Interviewer: The target is an archaeal RNA-binding protein: MVMPLNVLEKSVNKRIHLLLKDNRQLEGKLVGYDDYMNMVLEDTEETKDEQVRRIGTVVLRGNNVVAIVPR

The starting antibody Fv, numbered sequentially along each chain, is: VH: QVQLQQSGPRLVRPSQTLSLTCAISGDSVSNTSGYWNWIRQSPSRGLEWLGYTHYLDEWKNDYAVSVKSRITVNPDTSRNQFTLQLNSVTPEDTALYYCARNILLGPLDYWGQGTLVTVSS VL: QSALTQPASVSGSPGQSITISCTGTSSDIGGITLVSWYQQHPDKAPKVLLYYVKFRASGVSSRFSGSKSGNTASLTISGLQAEDQADYHCSSYLSSNAWVFGGGTKLTVL

Here is the predicted structure of the unmutated complex.
């Protein structure tokens, strides 16, 4: 794990901003995670090529995350 | 479409090893999103998670503290199944044993049919 | 073991609403929202009703709803029907990929 799990622990029930390997950005409420950095986000907004989409609840594989941007 | 079919003996003597098998159809035991669990149920303890096997780059296992010294969960990719071995059983291991799958943070969405195992002389 | 606490039994009459509580700690219910609920009829395996606290599994009636407040998750069944008579189990999925279950609640429909 290149990212510390304690950032996720402190972010539960808060909105977080993620940069993904495929250049998407996700912002959503973190409602669960595991030690593999897999995550469940609620009320999620996806940004790709300046296009924003609301995508609701998302289960995200940890290996797709490049960075967690604190708020 | 996913089905979990259990097999194994129903009677085991104290101090012996309990061995159960869960055969998978409609999915692969090496599915990198899948967690393959054993869970047991008794009147005194309710549902009790025992452990899992999971593949991502390598096989990983974890087990409940209460059984960690006695349990092994092994995948068998050639037969598309996974097994439970619980060593040194006592009558307190008498329970209805289930296998069950969860996908990445998801619920236990498919369960085997259950195997009642009695541990007695 | 941090077993989740459920009432042993709950009863209700057809058409009424009932609520089953599931109480844990900040480490399983309070800080983690990956709560699920399972229905189990006699001689059957458990079947998922709700996951992520409030989402219904495919084919589950909207009479089943879920919520969480603090360290307590709740399952509410409205419009109670005879076929709702079953055992109900709450669970939490931990970041270690382990499962913790409640002791189960027997629902009797009078």
């Amino acid at each position: 794990m290149v990212m510390p799990l304690n950032v996720l622990e402190k972010s539960v029930n808060k909105r977080i901003h993620l940069l993904l390997k495929d250049n998407r950005q996700l912002e959503g409420k973190l409602v669960g995670y595991d030690d593999y950095m897999n995550m469940v986000l609620e009320d999620t907004e996806e940004t790709k090529d300046e296009q924003v989409r609301r995508i609701g609840t998302v289960v995200l594989r940890g290996n797709n995350v490049v960075a967690i941007v604190p708020r | 479409q996913v089905q979990l079919q259990q097999s194994g003996p129903r009677l085991v003597r104290p101090s012996q090893t309990l061995s159960l098998t869960c055969a998978i159809s409609g999915d692969s035991v090496s599915n990198t999103s899948g967690y393959w669990n054993w869970i047991r149920q008794s009147p005194s303890r309710g549902l009790e998670w025992l452990g899992y096997t999971h593949y991502l780059d390598e096989w990983k296992n974890d087990y409940a503290v209460s059984v960690k010294s006695r349990i092994t969960v092994n995948p068998d990719t050639s037969r598309n199944q996974f097994t439970l071995q619980l060593n040194s059983v006592t009558p307190e291991d008498t329970a209805l044993y289930y296998c069950a799958r969860n996908i990445l943070l998801g619920p236990l969405d498919y369960w085997g049919q259950g195997t009642l195992v009695t541990v007695s002389s | 073991q941090s077993a989740l606490t459920q009432p042993a039994s709950v009863s209700g009459s057809p058409g009424q609403s009932i609520t089953i509580s599931c109480t844990g700690t900040s480490s399983d219910i309070g800080g983690i929202t990956l709560v699920s609920w399972y229905q189990q009829h006699p001689d059957k395996a458990p079947k998922v009703l709700l996951y992520y606290v409030k989402f219904r599994a495919s084919g589950v009636s909207s009479r089943f709803s879920g919520s969480k407040s603090g360290n307590t998750a709740s399952l509410t069944i409205s419009g109670l029907q005879a076929e709702d008579q079953a055992d109900y189990h709450c669970s939490s999925y931990l970041s270690s990929n382990a499962w913790v279950f409640g002791g189960g609640t027997k629902l009797t429909v009078l």

Designer: Every structure and binding outcome here is predicted from a modeled interface, not measured.

Interviewer: What happens with L:Thr33→Asn, in the light chain's CDR-L1?

Designer: The threonine rests against target Val31 and hydrogen-bonds to its backbone. Asparagine is predicted to improve binding greatly, and this becomes the working design. It keeps those contacts and adds a hydrogen bond to target Asn13, so its amide probably helps by bridging the neighboring strands.

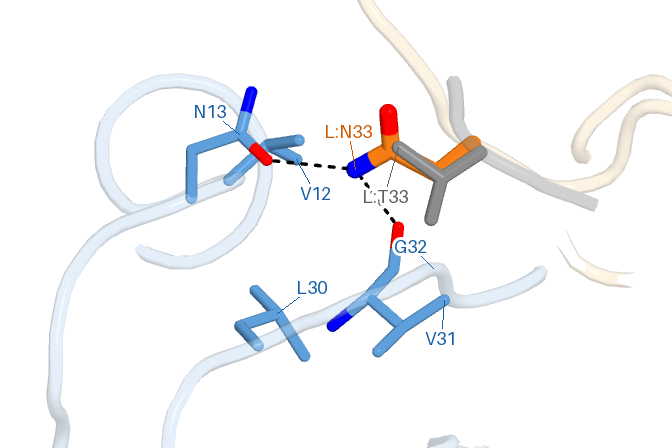
L:Thr33→Asn, with the old side chain gray, the new one orange, and target residues including Asn13 and Val31 blue. These views use one predicted model apiece and draw its polar contacts as dashes; the text counts only contacts that most of the models share.

Interviewer: And next door, L:Ile32→Asp?

Designer: The isoleucine lies against target Gly32 and Tyr33. This design ranks far worse. No reliable pose emerges, so I can only infer that, in this version of the binder, a charge is a poor exchange for that packing.

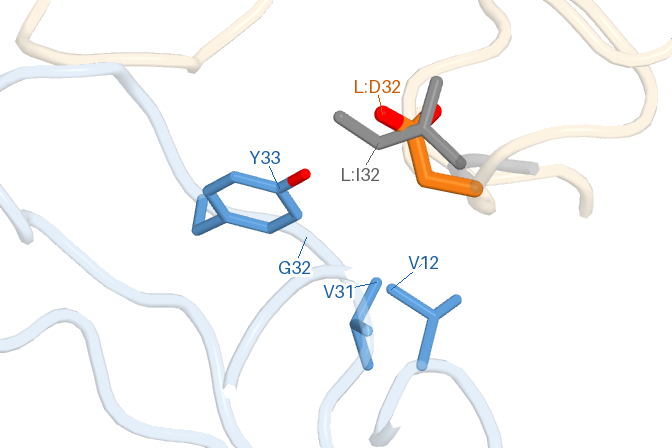
L:Ile32→Asp overlaid on the working design's pose, near target Val12, Gly32 and Tyr33.

Interviewer: What about bringing in the heavy chain, with H:Thr32→Arg/H:Leu105→Arg/L:Asn33→Glu?

Designer: H:Thr32 hydrogen-bonds to target Arg61, H:Leu105 in CDR-H3 nestles among target Tyr33, Asp34, Asn38, Met39 and Val40, and L:Asn33 bridges target Asn13 and Val31. The combination is predicted to impair binding severely, and its placement is uncertain. Burying a charge or repelling target Arg61 could each contribute.

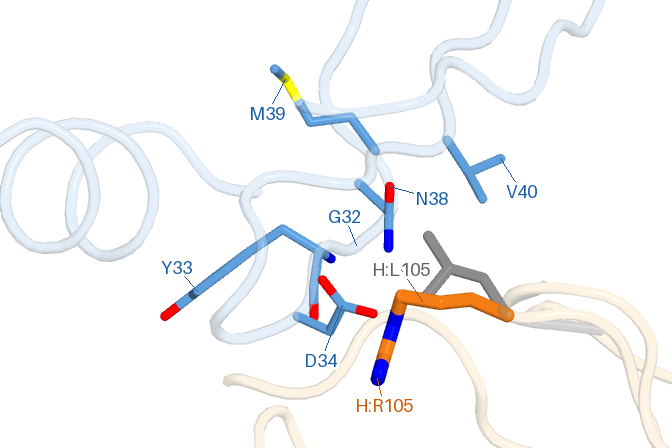
H:Leu105→Arg overlaid on the working design's pose, among target Tyr33, Asn38, Met39 and Val40.

Interviewer: How does H:Leu56→Trp/H:Leu105→Phe/L:Ile32→Thr fare?

Designer: H:Leu56 grazes target Arg61, H:Leu105 occupies the patch around target Met39, and L:Ile32 meets target Gly32 and Tyr33. It ranks much worse. Tryptophan leans on target Arg61 and phenylalanine extends to target Val59, but threonine only brushes target Val12. Hydrogen bonds to target Arg61 and the backbone pairing with target Val31 are lost, so the added bulk may displace the loops.

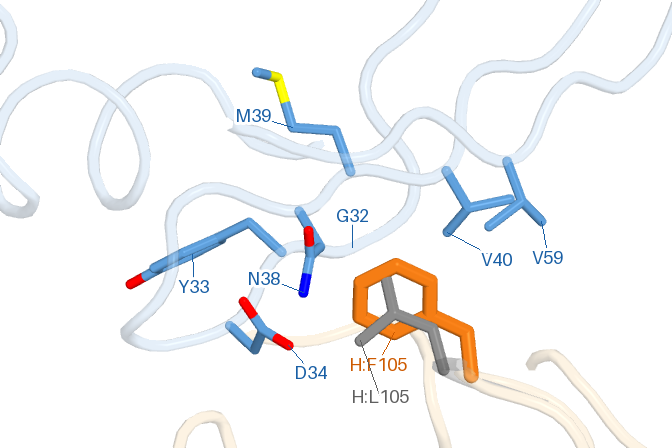
H:Leu105→Phe with target Tyr33, Asn38, Met39, Val40 and Val59.

Interviewer: And H:Lys60→Tyr/H:Leu105→His/L:Asn33→His?

Designer: H:Lys60 lies along target Tyr36 and hydrogen-bonds to it, while the others hold the target's Met39 patch and its Asn13 and Val31. The prediction is a large loss of binding, with no dependable pose. Histidine may be a poor substitute for either leucine or asparagine, but the mutations cannot be judged separately.

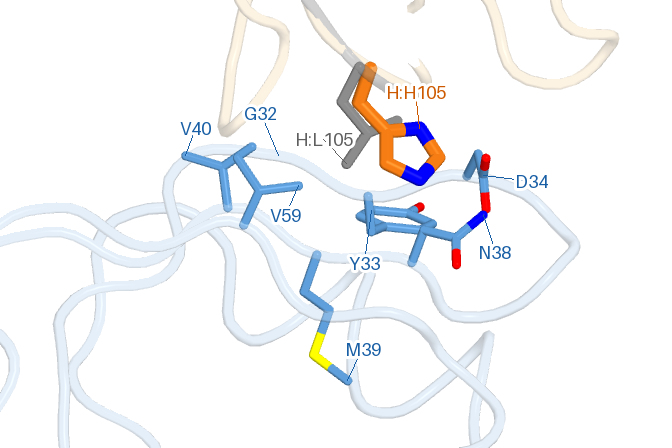
H:Leu105→His overlaid on the working design's pose, with target Tyr33, Met39, Val40 and Val59.

Interviewer: What does L:Asn97→Ile do in CDR-L3?

Designer: The asparagine touches and hydrogen-bonds to target Asp34. Replacing it ranks far worse. Isoleucine finds no stable partner, and L:Ser95 loses its backbone pairing with target Asp35. A hydrogen-bond donor here likely holds the loop against this acidic stretch.

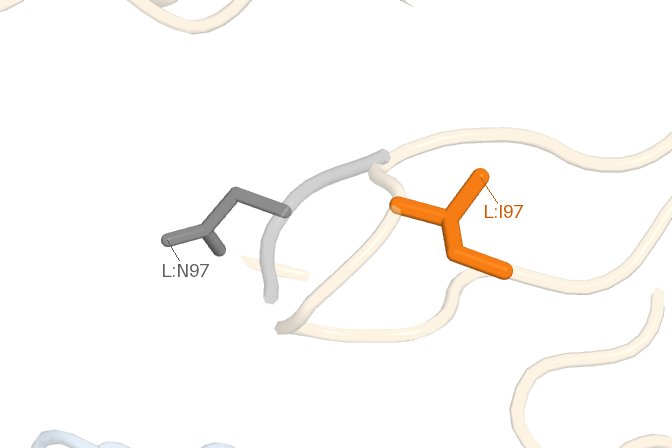
L:Asn97→Ile, with the earlier binder overlaid on the new pose and no target residue near enough to draw.

Interviewer: Where does H:Thr32→Arg/H:Lys60→Glu/L:Asn33→Val land?

Designer: H:Thr32 hydrogen-bonds to target Arg61, H:Lys60 to target Tyr36, and L:Asn33 to target Asn13 and Val31. This ranks far below the working design and cannot be placed with confidence. Valine's side chain cannot form hydrogen bonds, which may matter, though the charge changes could too.

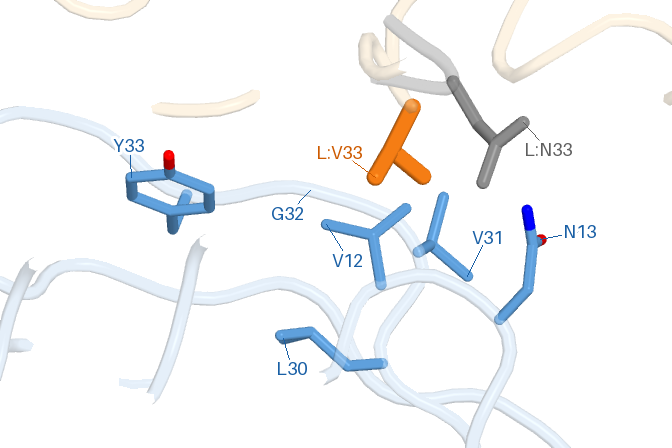
L:Asn33→Val overlaid on the working design's pose, beside target Asn13 and Val31.

Interviewer: What about L:Tyr52→Leu/L:Ser95→Tyr/L:Ser96→Ala?

Designer: L:Tyr52 covers target Val31 and Val40. L:Ser95 contacts target Tyr33 and Asp34 and hydrogen-bonds to target Asp35, which L:Ser96 just skims. Predicted binding falls sharply. Leucine reaches only target Val40, and L:Tyr95 keeps the backbone pairing with target Asp35 but loses serine's additional hydrogen bond. New heavy-chain contacts with target Tyr36 apparently fail to compensate.

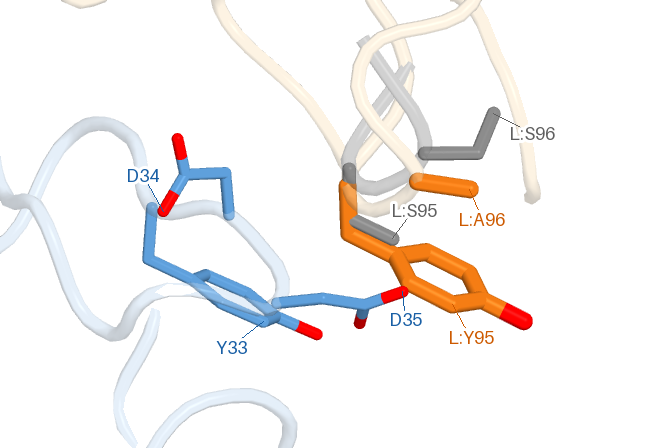
L:Ser95→Tyr/L:Ser96→Ala with target Tyr33, Asp34 and Asp35.

Interviewer: And L:Ser96→Asn?

Designer: The serine sits at the fringe of target Asp35. The ranking is essentially unchanged, so serine stays. Asparagine makes equally faint contact, suggesting that this side chain contributes little.

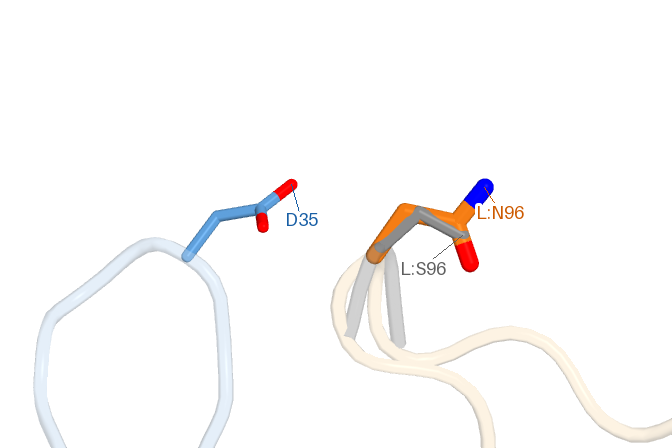
L:Ser96→Asn beside target Asp35.

Interviewer: What does L:Tyr52→Leu do alone?

Designer: This CDR-L2 tyrosine spans target Val31 and Val40. Leucine is predicted to impair binding. It retains only target Val40, and some contacts elsewhere slip, including that of H:Leu104 with target Asn38. The broad ring probably covers this hydrophobic strand surface better.

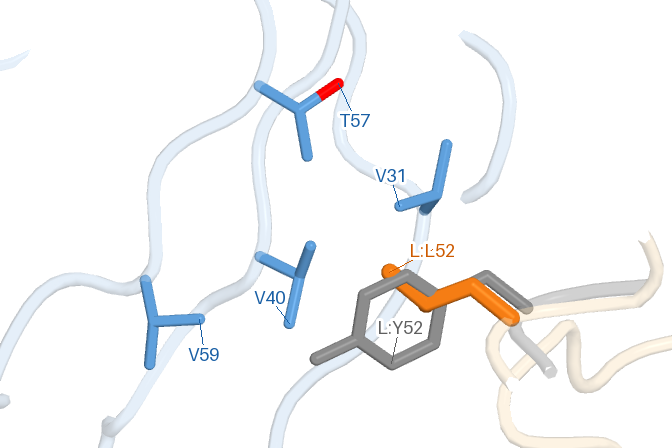
L:Tyr52→Leu with target Val31, Val40, Thr57 and Val59.

Interviewer: How about H:Leu104→Asn in CDR-H3?

Designer: The leucine presses against target Asn38 and Val59. With asparagine, the design ranks much worse. It still touches target Val59 and gains a hydrogen bond to target Arg61, but leaves target Asn38, while CDR-L1 loses packing and its backbone pairing with target Val31. The new polar contact seems a poor trade for leucine's nonpolar fit.

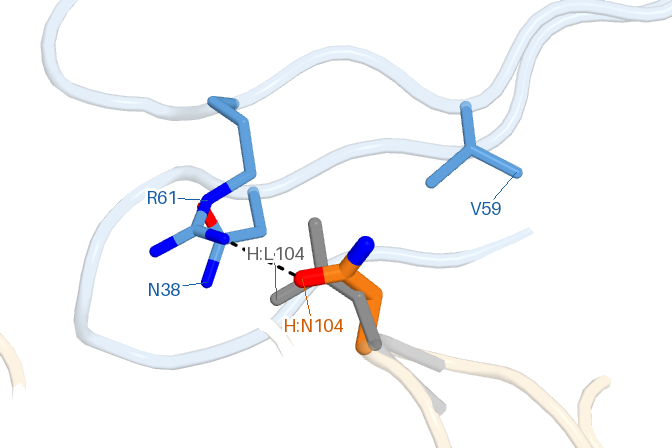
H:Leu104→Asn with target Asn38, Val59 and Arg61.

Interviewer: What comes of H:Ser33→Ala/H:Tyr35→Pro/L:Leu34→His?

Designer: H:Ser33 hydrogen-bonds to target Arg61, H:Tyr35 grazes target Asp34, and L:Leu34 rests on target Gly32. Together the mutations are predicted to impair binding greatly. There is no trustworthy pose to explain why, though alanine removes a hydroxyl and proline might distort CDR-H1.

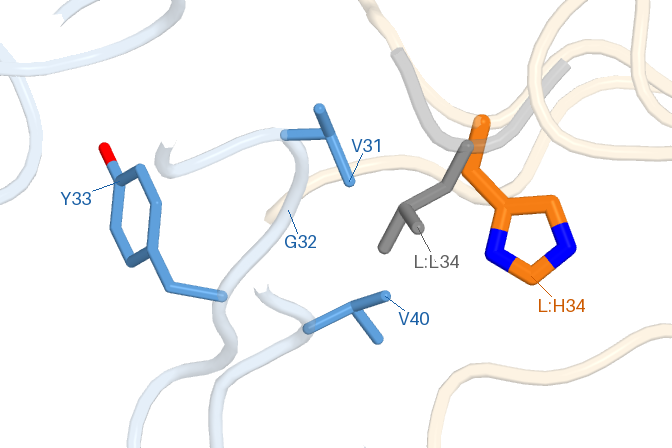
L:Leu34→His with target Val31, Gly32, Tyr33 and Val40.

Interviewer: And L:Asn33→Ser?

Designer: Asparagine links target Asn13 with the backbone of target Val31. Serine ranks worse. It preserves the bond to target Asn13 and the backbone pairing, but loses the side-chain bond to target Val31, and L:Ile32 loses its packing. Serine is probably too short to complete the bridge.

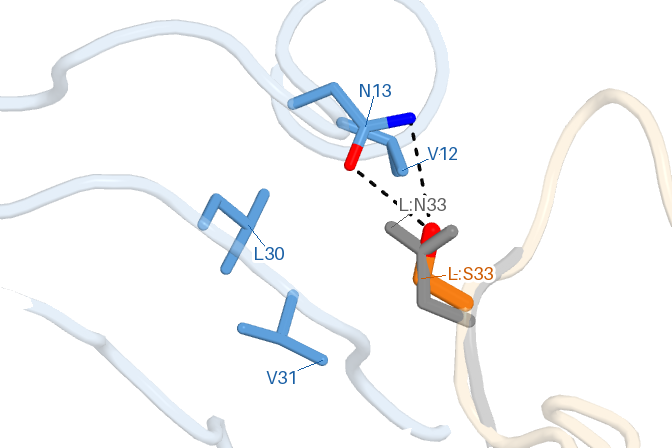
L:Asn33→Ser with target Val12, Asn13, Leu30 and Val31.

Interviewer: What happens with L:Phe55→Tyr in CDR-L2?

Designer: The phenylalanine only brushes target Glu42 and Thr57. Tyrosine is predicted to improve binding and joins L:Asn33 in the working design. It hydrogen-bonds to both target residues, so the added hydroxyl likely makes use of a polar edge that the bare ring cannot.

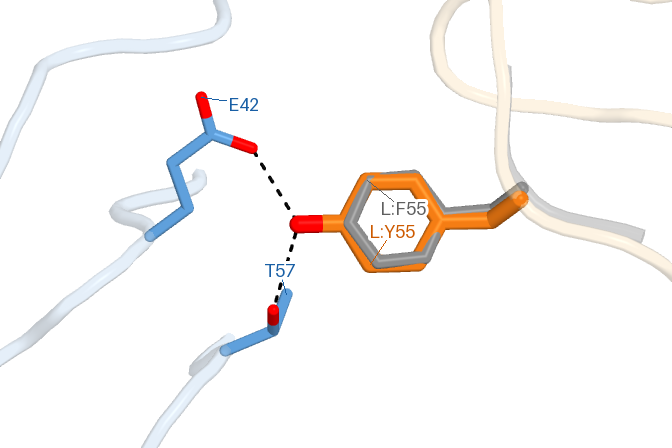
L:Phe55→Tyr with target Glu42 and Thr57.

Interviewer: How does L:Gly31→Arg compare?

Designer: The glycine makes marginal contact with target Val12. Predicted binding stays about level, and the working design keeps glycine. Arginine merely skims target Glu9 and Val12, apparently without settling into a salt bridge.

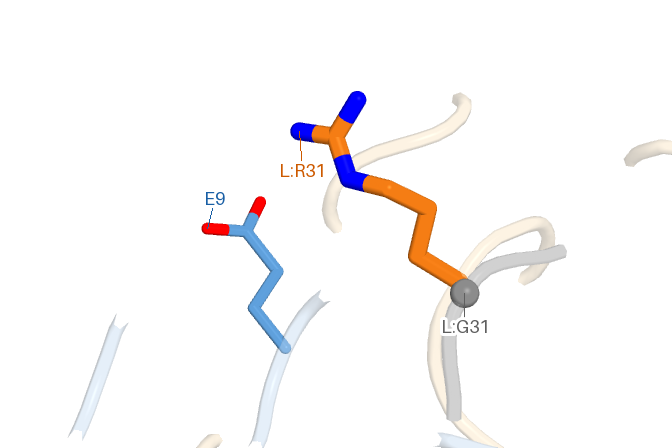
L:Gly31→Arg near target Glu9.

Interviewer: And L:Gly31→Arg/L:Ile32→Asp/L:Tyr55→Lys?

Designer: L:Gly31 grazes target Val12, L:Ile32 rests on target Gly32, and L:Tyr55 hydrogen-bonds to target Glu42 and Thr57. This ranks better and becomes the working design. L:Arg31 and L:Asp32 both hydrogen-bond to the backbone of target Tyr33, and the aspartate also sits against target Val12 and Gly32. L:Lys55 keeps a bond to target Thr57.

Arginine alone is neutral, and aspartate alone ranks far worse in an earlier background, so the mutations appear to depend on their context. Perhaps the adjacent opposite charges stabilize a loop shape that reaches the target backbone, but no design separates that pair from the lysine.

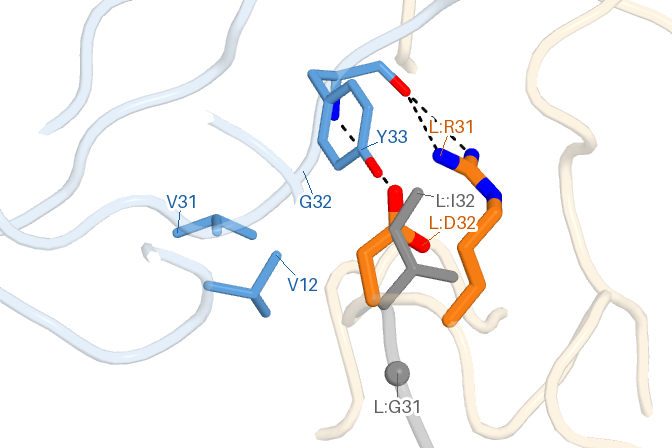
L:Gly31→Arg/L:Ile32→Asp with target Val12, Val31, Gly32 and Tyr33.

Interviewer: Which design ranks best overall?

Designer: That one, which ranks far better than the start and differs from it by L:Gly31→Arg/L:Ile32→Asp/L:Thr33→Asn/L:Phe55→Lys: VH: QVQLQQSGPRLVRPSQTLSLTCAISGDSVSNTSGYWNWIRQSPSRGLEWLGYTHYLDEWKNDYAVSVKSRITVNPDTSRNQFTLQLNSVTPEDTALYYCARNILLGPLDYWGQGTLVTVSS VL: QSALTQPASVSGSPGQSITISCTGTSSDIGRDNLVSWYQQHPDKAPKVLLYYVKKRASGVSSRFSGSKSGNTASLTISGLQAEDQADYHCSSYLSSNAWVFGGGTKLTVL

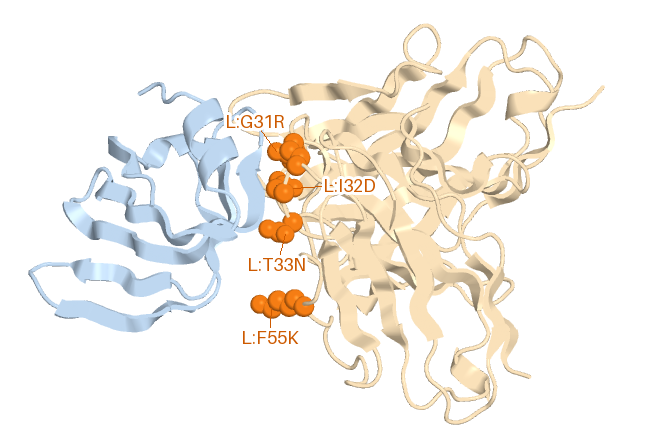
The whole final complex, with the target pale blue, the binder pale orange, and side chains that differ from the start as orange spheres.

Interviewer: So what does this target want from a binder?

Designer: The predictions favor a nonpolar center surrounded by well-placed hydrogen bonds. The center is H:Leu104 and H:Leu105 against the target's Asn38, Met39, Val40 and Val59, with the ring of L:Tyr52 across target Val31 and Val40. Around it, they favor the amide of L:Asn33 for target Asn13 and Val31, and L:Ser95 and L:Asn97 for target Asp35 and Asp34. The best design also retains the small hydroxyl residues H:Thr32 and H:Ser33 at target Arg61, and H:Lys60 at target Tyr36. Position L:55 appears to suit a donor that reaches target Thr57.

The predictions argue against making H:Leu104 polar, trimming L:Tyr52 or L:Asn33, and making L:Asn97 hydrophobic. Charged or aromatic replacements for H:Leu105 also look risky, though that evidence comes only from combined mutations. L:Asp32 is favored only in the company of L:Arg31 and L:Lys55, so those are best carried together.